Engineer: What surface of the target does this binder cover?

Analyst: A helical face of an SKP1 component dimerisation domain-containing protein from Phytophthora, where two stretches of sequence present a mix of charged, polar and hydrophobic side chains. Every structure and binding effect here is computed by a model that predicts and assesses interfaces, and none is measured.

Engineer: The binder is a nanobody, numbered sequentially rather than by an antibody scheme.

The target sequence is: MSGRFALDADGDVDMTVAQPIYEFIAAPRLKSWDPPTLVKWSRDRAHYESQMRARCAVTAETYENVCVSVRGSMLPEMLENVATYILGKSSEEVTDEDLRGLIQARCEKMDRGYIPDLRALS

The starting nanobody is: EVQLVESGGGLVQPGGSLRLSCAASGFSVRLYIMAWFRQAPGKEREFVAESLDSDSIVYGASVVGRFTMSRDDSKNTVYLQMNSLRAEDTAVYYCAAQFWLGEPGNFAYWGQGTLVTVSS

Modelled complex:
Amino acid sequence: MSGRFALDADGDVDMTVAQPIYEFIAAPRLKSWDPPTLVKWSRDRAHYESQMRARCAVTAETYENVCVSVRGSMLPEMLENVATYILGKSSEEVTDEDLRGLIQARCEKMDRGYIPDLRALS
Amino acid sequence: EVQLVESGGGLVQPGGSLRLSCAASGFSVRLYIMAWFRQAPGKEREFVAESLDSDSIVYGASVVGRFTMSRDDSKNTVYLQMNSLRAEDTAVYYCAAQFWLGEPGNFAYWGQGTLVTVSS
């Protein structure tokens, strides 16, 4: 069990043990394709996925059946535009793997302007 | 090219402290889940600590309360402060990284490791 949010005997969140917040774990929605929005969303999505996996470990739910997909988190118009103008395929052919790769590349490209020279080893 | 380089390992007496560093290049640690693992001779690699961001840090049961992970995104570096060291903490310590949307627990990048020896 990898629960990030545990309850104590009184039902309160135990601050010493991470616990899933079950019943109300909402997937973050992706509403813009601009790089700053993608960075914020990607962090929130990583939290969501961690919480859902912790919940599934406790509840024995199958993660793939209860997790809202990356595709399902996007506005339909955005998905269609990304599919057509970036991937060159129909929106029906777009996979979560396609989207995760695109989002990673776009986040990293924006952030390369912040990456310092490697000087830590001198 | 992507590199993770650990440093700060060495010989220390029980009850002592060490601070490990992991300098990253080729990607920005602020977009990544960063983790520390360790492997003692003849044993399987053991989870030590994981940071999703500066506010979300999880520790292995054997080190909680004694080790503190932190990150300095401006230096593209993560740290592991190890206090109250014990003989069983002797191991090669590895830094690992995975982009936020990568598969959790399946880290894409690994450092070469730094040896920590705790002996009386």
């Amino acid at each position: 069990m990898s629960g990030r949010f545990a309850l104590d005997a009184d039902g309160d969140v135990d601050m010493t043990v991470a616990q899933p917040i079950y019943e109300f774990i909402a997937a973050p929605r992706l509403k813009s394709w601009d790089p700053p929005t993608l960075v914020k969303w990607s962090r929130d999505r990583a939290h969501y996925e961690s919480q859902m996996r912790a919940r599934c470990a406790v509840t024995a739910e199958t993660y793939e059946n209860v997790c809202v997909s990356v595709r399902g988190s996007m506005l339909p118009e955005m998905l269609e535009n990304v599919a057509t103008y970036i991937l060159g395929k129909s929106s029906e052919e777009v996979t979560d793997e396609d989207l995760r790769g695109l989002i990673q590349a776009r986040c990293e490209k924006m952030d390369r302007g912040y990456i310092p020279d490697l000087r830590a080893l001198s | 090219e992507v590199q993770l380089v650990e440093s700060g390992g060495g010989l220390v007496q029980p009850g002592g402290s060490l601070r490990l560093s992991c300098a990253a290049s080729g990607f920005s640690v602020r977009l990544y889940i960063m983790a520390w693992f360790r492997q003692a001779p003849g044993k399987e690699r053991e989870f030590v600590a994981e940071s999703l961001d500066s506010d979300s840090i999880v520790y292995g049961a054997s080190v909680v309360g004694r080790f503190t992970m932190s990150r300095d995104d401006s230096k593209n570096t993560v740290y592991l402060q190890m206090n109250s060291l014990r003989a069983e903490d002797t191991a090669v310590y590895y830094c690992a990284a995975q982009f936020w949307l990568g598969e959790p627990g399946n880290f894409a990048y690994w450092g070469q490791g730094t040896l920590v020896t705790v002996s009386s």

How do its loops sit?

Analyst: CDR1 lies near the target's Glu108 and Asp111, and CDR2 near its Arg43, Ala46 and His47. CDR3 spans both stretches, reaching target residues that include Trp41, Ser42, Arg100 and Gln104. This nanobody is the first working design, and all mutations are in the binder.

Engineer: What does Ser56Tyr do in round one?

Analyst: The modelled interaction is essentially unchanged, so the working design stays. In CDR2, Ser56 only grazes the target's His47. Tyrosine rests against that histidine and hydrogen-bonds to the target's Ser50, with some repositioning of the binder, but the added contact brings no predicted benefit.

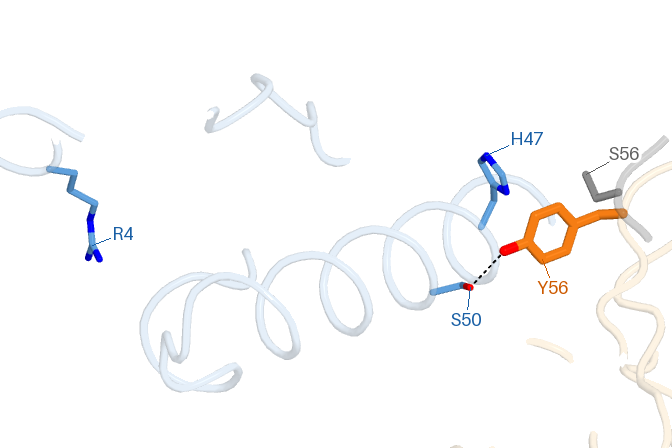
Ser56Tyr near target His47 and Ser50, with the old side chain gray, the new one orange and target residues blue. These views use one predicted model apiece and draw its polar contacts as dashes; the text follows the consensus of the predictions, so the two can differ.

Engineer: What about Arg30Glu?

Analyst: It comes out behind in the prediction and is dropped. Arg30 in CDR1 forms a salt bridge with the target's Asp111, while glutamate finds no lasting partner. The binder moves, and its Leu31 and Tyr32 lose packing against target Glu108, with Leu31 also leaving Cys107. Replacing an attractive charge with a repulsive one probably unsettles the loop.

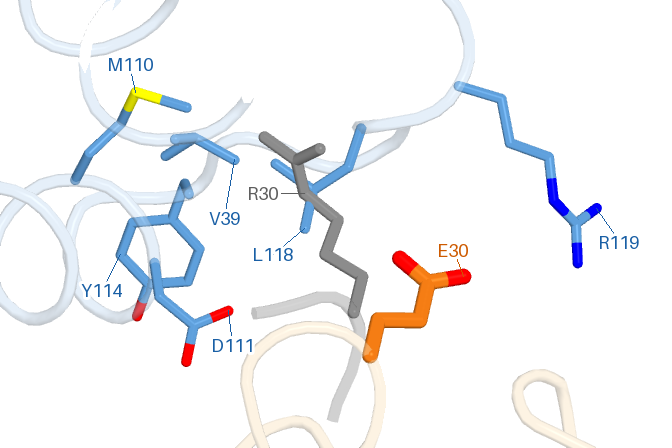
Arg30Glu with target Val39, Met110 and Asp111.

Engineer: And Tyr32Asp together with Leu101Phe?

Analyst: The modelled interaction gets much weaker, and the pair is discarded. Tyr32 in CDR1 hydrogen-bonds to the target's Glu108, while Leu101 in CDR3 nestles among its Trp41, Ser42, Arg45, Arg100 and Ile103. The mutant cannot be placed reliably, so its contacts are unknown. Aspartate might repel Glu108, or phenylalanine might crowd its site.

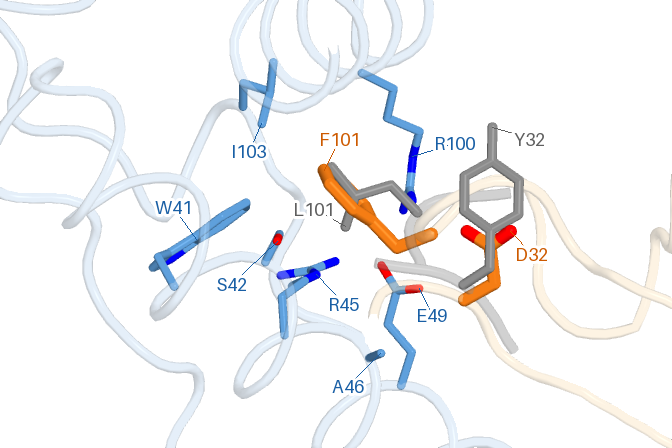
Leu101Phe and Tyr32Asp, with target Trp41, Ser42, Arg45, Arg100 and Ile103.

Engineer: How does Leu52Tyr with Ser56Asn fare?

Analyst: It falls far behind in the prediction, with no trustworthy binding arrangement, and neither mutation stays. Leu52 in CDR2 lies against target Ala46 and His47, where a tyrosine ring may be too bulky. Position 56 has already tolerated a larger change, which casts suspicion on 52 without clearing the asparagine.

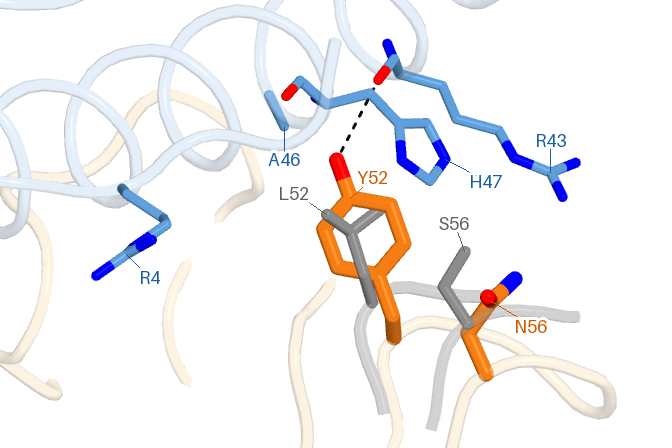
Leu52Tyr and Ser56Asn near target Arg43, Ala46 and His47.

Engineer: What happens with Leu52Ile alone?

Analyst: The modelled interaction gets stronger, and Ile52 enters the working design. It touches the same target residues, Ala46 and His47, as the binder settles differently. Isoleucine keeps leucine's size and hydrophobicity but branches nearer the backbone, so a better fit of shape is plausible, though the contacts alone do not explain the gain.

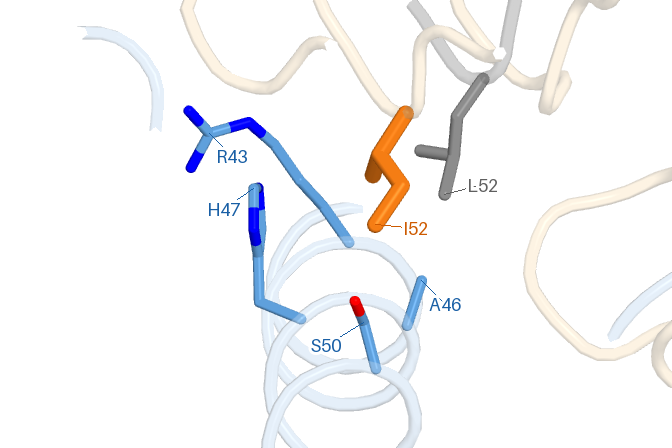
Leu52Ile beside target Ala46 and His47.

Engineer: The next round combines Trp100Leu and Pro104Arg in CDR3. What follows?

Analyst: The pair comes out ahead in the prediction, and both are carried forward. Leu100 keeps tryptophan's contacts with target Ser42, Arg43 and Ala46 but gives up Val39. Arg104 reaches target Ser50 as well as Arg53, which proline already touches. As the binder shifts, its Ser28 gains packing against Asp111, its Tyr32 loses packing against Glu108, and its Arg30 makes a backbone hydrogen bond with target Arg43 despite their like charges. Neither mutation can take sole credit.

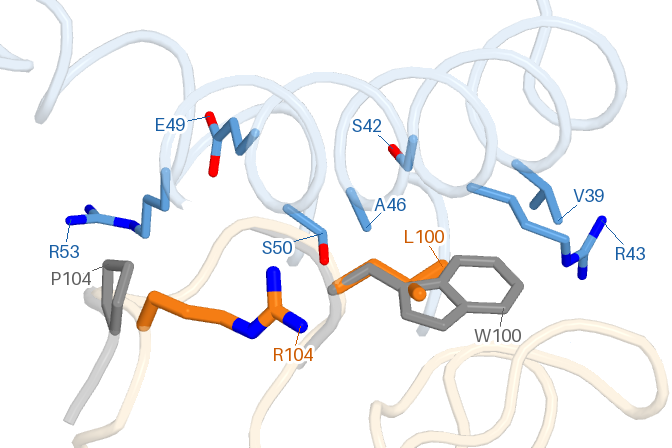
Trp100Leu and Pro104Arg with target Ser42, Arg43, Ala46, Ser50 and Arg53.

Engineer: What do Arg30Ala, Tyr32Val and Leu100Val do together?

Analyst: They make the modelled interaction far weaker and are rejected. No dependable complex emerges. Alanine cannot form Arg30's salt bridge to target Asp111, valine cannot form Tyr32's hydrogen bond to Glu108, and Val100 has less reach toward the helix carrying Ser42. Any of these could contribute.

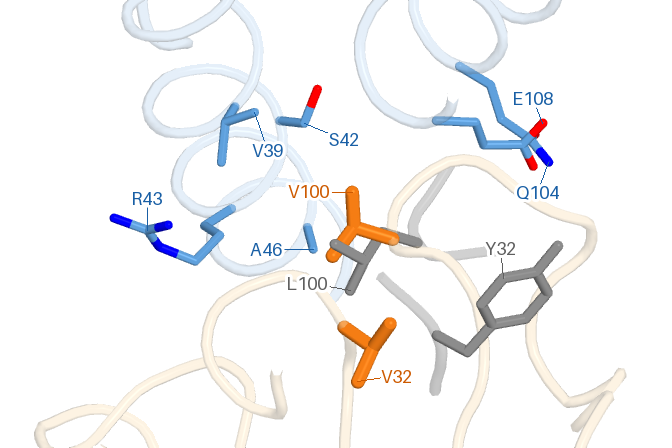
Leu100Val and Tyr32Val with target Ser42, Arg43, Ala46 and Glu108.

Engineer: And Leu31Met with Leu101Phe?

Analyst: This pair lands far behind in the prediction, its placement uncertain, so the working design stands. Leu31 in CDR1 sits among target Val39, Cys107, Glu108 and Asp111, where flexible methionine may fit less well. Both designs with Phe101 fare badly, consistent with crowding near target Trp41, but each carries another mutation.

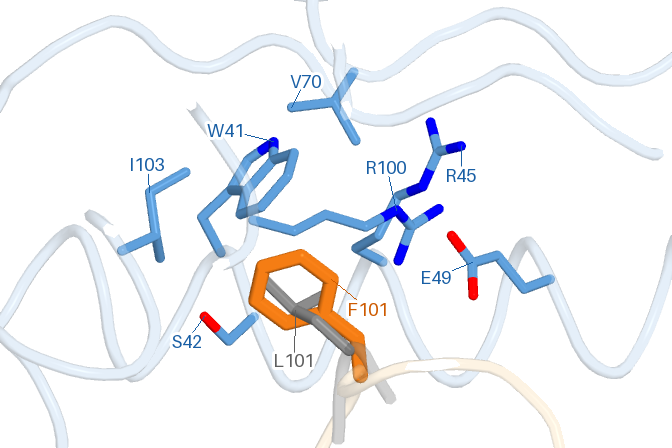
Leu101Phe among target Trp41, Ser42, Arg45, Arg100 and Ile103.

Engineer: How about Gly26Lys, Asp53Met and Leu100Gln?

Analyst: The modelled interaction weakens sharply, and none is kept. Position 26 in CDR1 stays clear of the target. Met53 in CDR2 touches target Arg43 and His47 but lacks aspartate's hydrogen bond to the histidine. Gln100 keeps leucine's neighbours with a more polar side chain. Elsewhere, binder Ser28 loses packing against Asp111, and binder Arg104 brings its charge close to target Arg53. The chemistry may be poorer even where contact survives.

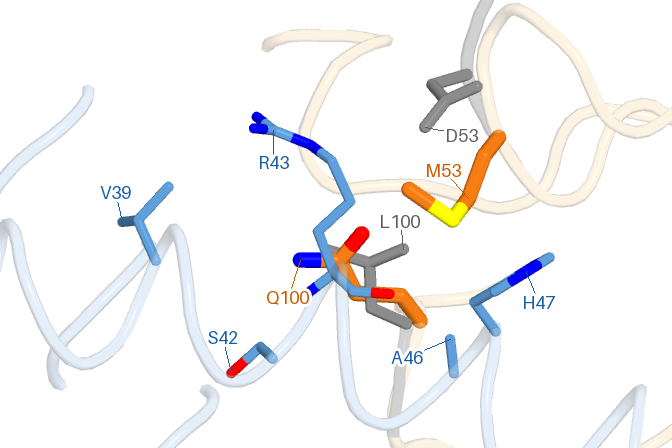
Leu100Gln and Asp53Met with target Ser42, Arg43, Ala46 and His47.

Engineer: What does Arg104Leu do by itself?

Analyst: It comes out behind in the prediction, so Arg104 remains. Leucine still touches target Ser50 and Arg53, so no lost partner explains this. A long side chain with a polar tip may suit those polar surroundings better than a purely hydrophobic one.

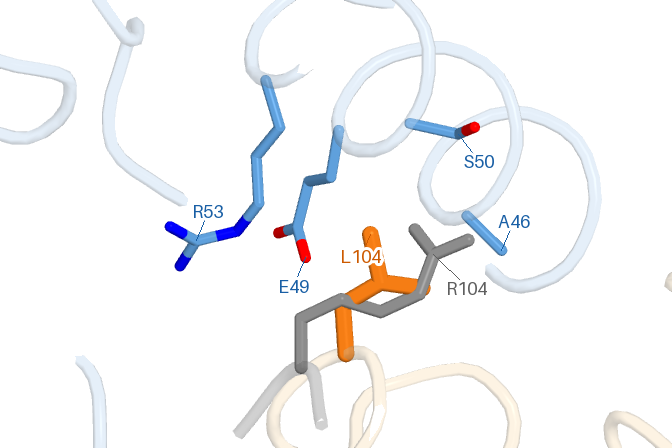
Arg104Leu near target Glu49, Ser50 and Arg53.

Engineer: What comes of Tyr32Trp, Asp53Tyr and Ser56Arg?

Analyst: A much weaker modelled interaction, with no reliable docking, so all are set aside. The larger side chains replace Tyr32 and Asp53, which hydrogen-bond to target Glu108 and His47, and Ser56, which just brushes His47. Crowding or lost hydrogen bonds could be responsible.

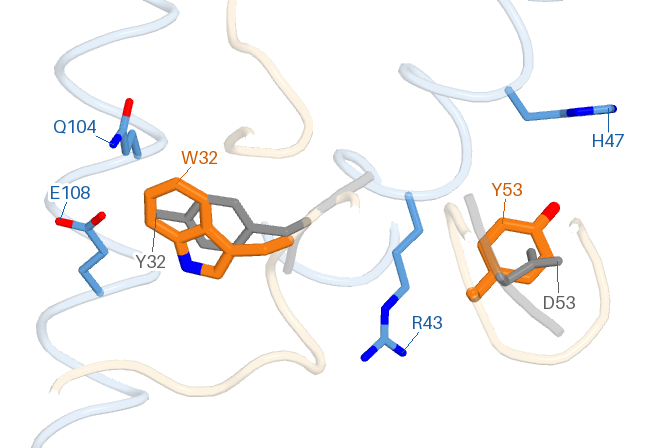
Asp53Tyr and Tyr32Trp with target Arg43, His47, Gln104 and Glu108.

Engineer: And Ser28Arg, Phe99Val and Leu101Ile?

Analyst: The prediction puts them far behind, and they are not adopted. Arg28 in CDR1 touches target Asp111 but loses serine's hydrogen bond and forms no salt bridge. In CDR3, Val99 still meets target Gln104, and Ile101 retains all of leucine's partners. The lost bond, the missing aromatic ring or the altered branching could matter, but the contacts hardly account for so large a drop.

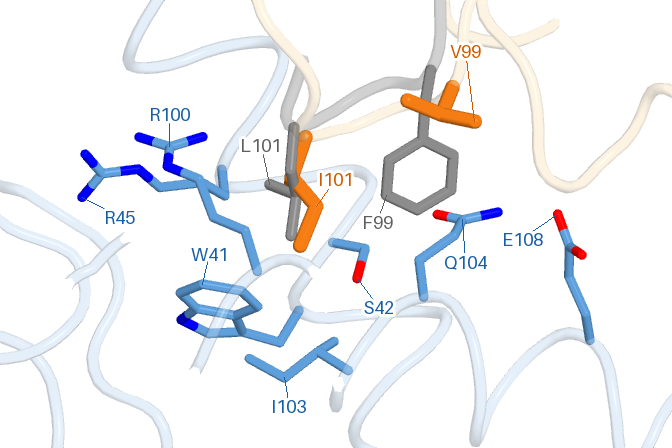
Leu101Ile and Phe99Val with target Trp41, Ser42, Arg100, Ile103 and Gln104.

Engineer: What about Arg30Gln, Leu31Phe and Ile52Gln?

Analyst: The modelled interaction gets far weaker, leaving the working design as it is. There is no credible placement to inspect. Gln30 removes the charge that pairs with target Asp111, Phe31 adds bulk near Val39 and Cys107, and Gln52 puts a polar group against Ala46. Their effects cannot be separated.

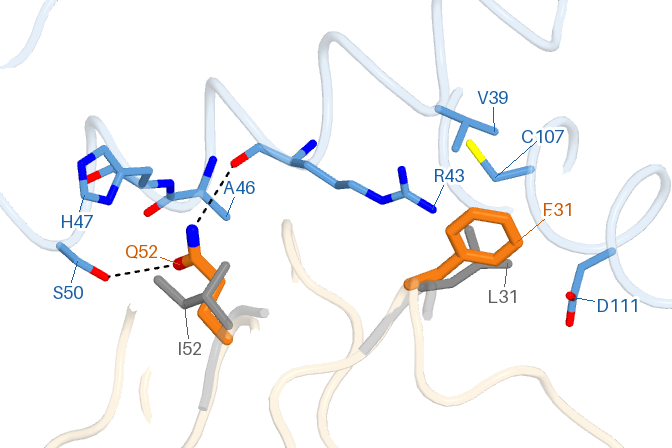
Leu31Phe and Ile52Gln with target Val39, Ala46, His47, Cys107 and Asp111.

Engineer: Does Gly26Ala change anything?

Analyst: It comes out about level in the prediction, and glycine stays. Neither residue holds a contact with the target, and CDR1 appears to accommodate the extra methyl group.

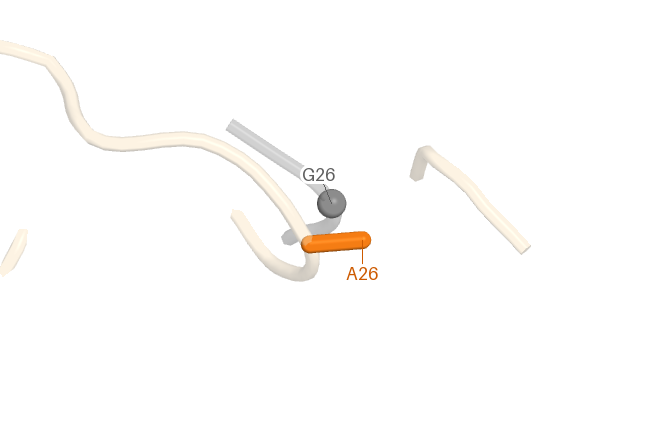
Gly26Ala, with no target residue close enough to be drawn.

Engineer: How do Arg30Lys, Tyr32Arg and Arg104Lys fare?

Analyst: They finish far behind in the prediction and are discarded. Arg32 forms a salt bridge to target Glu108, but Lys30 loses the one to Asp111, keeping only the backbone hydrogen bond with Arg43. Lys104 touches target Arg53 but no longer Ser50. The binder shifts, its Leu31 leaves Cys107 and Glu108, and its Ser28 trades packing against Asp111 for a backbone hydrogen bond. Conserving charge evidently need not conserve contacts, perhaps because lysine lacks arginine's reach and broad bonding tip.

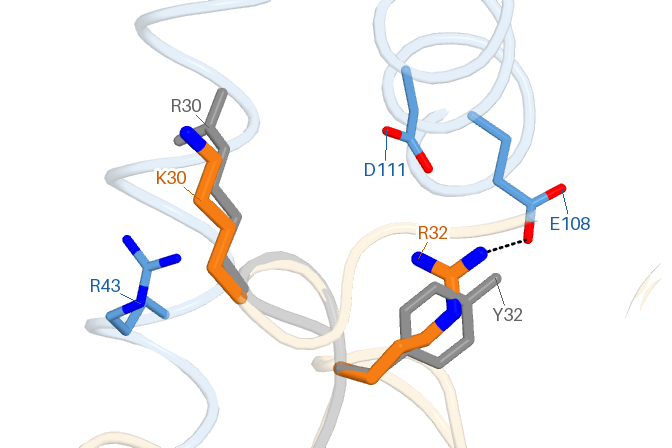
Arg30Lys and Tyr32Arg with target Arg43, Glu108 and Asp111, the old binder laid onto the new pose.

Engineer: And Tyr32Arg with Leu101Ala and Glu103Gln?

Analyst: The modelled interaction gets stronger, and all three join the working design. Arg32 replaces tyrosine's hydrogen bond to target Glu108 with a salt bridge, this time with Arg30 in place. Ala101 gives up target Arg45 and Ile103 but keeps Trp41, Ser42 and the backbone hydrogen bond to Arg100. Gln103 in CDR3 skims that arginine, whereas glutamate has no stable contact.

Binder Phe99 now reaches target Ile103, binder Gly102 makes a backbone hydrogen bond with target Arg100, and binder Arg104 bonds to the backbone of Ala46. Packing is lost between binder Ser28, Asp53 and Arg104 and target Asp111, Arg43 and Arg53, respectively. The smaller alanine may let CDR3 settle closer, but the gain belongs to the combination.

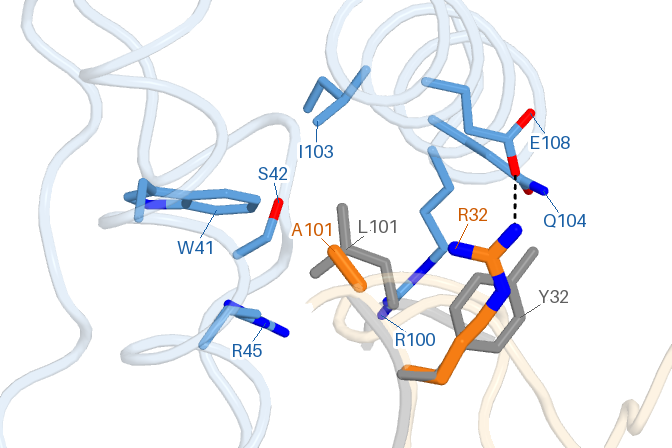
Leu101Ala and Tyr32Arg with target Trp41, Ser42, Arg100, Ile103 and Glu108.

Engineer: What does Gln103Asp do?

Analyst: The modelled interaction holds about steady, so Gln103 is retained. Both side chains only brush target Arg100, and aspartate forms no salt bridge with it. An opposite charge nearby seems to offer little at such a marginal contact.

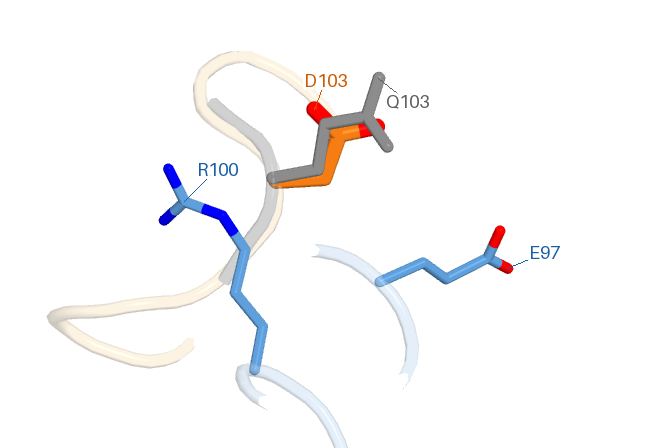
Gln103Asp with target Glu97 and Arg100.

Engineer: Which design is best overall?

Analyst: The one carrying Tyr32Arg, Leu52Ile, Trp100Leu, Leu101Ala, Glu103Gln and Pro104Arg. It comes out far ahead of the start in the prediction, with a confidently modelled interface.

Its sequence is: EVQLVESGGGLVQPGGSLRLSCAASGFSVRLRIMAWFRQAPGKEREFVAESIDSDSIVYGASVVGRFTMSRDDSKNTVYLQMNSLRAEDTAVYYCAAQFLAGQRGNFAYWGQGTLVTVSS

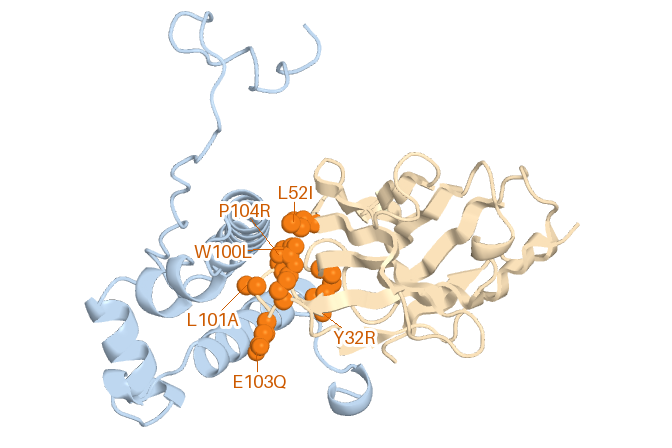
The final complex, with the target pale blue, the binder pale orange and side chains that differ from the start as orange spheres.

Engineer: So what does this target want from a binder?

Analyst: In CDR1, the predictions favor arginines at 30 and 32 facing the target's acidic Asp111 and Glu108. Ser28 adds a hydrogen bond to Asp111, and Leu31 lies against Val39 and Cys107. In CDR2, they favor compact, hydrophobic Ile52 against target Ala46 and His47, with Asp53 hydrogen-bonding to the histidine.

In CDR3, the favored combination has aromatic Phe99 against target Ser42, Ile103, Gln104 and Cys107, and Leu100 against Ser42 and Arg43. Small Ala101 and Gly102 offer backbone hydrogen bonds to target Arg100, and binder Arg104 bonds to Ser50 and the Ala46 backbone. The single changes at binder positions 26, 56 and 103 make little difference.

The predictions argue directly against glutamate at binder position 30 and leucine at 104. More tentatively, since the evidence comes from combined mutations, they disfavor other replacements of Arg30, aromatic bulk at 31, 52, 53 or 101, and glutamine or valine at 100.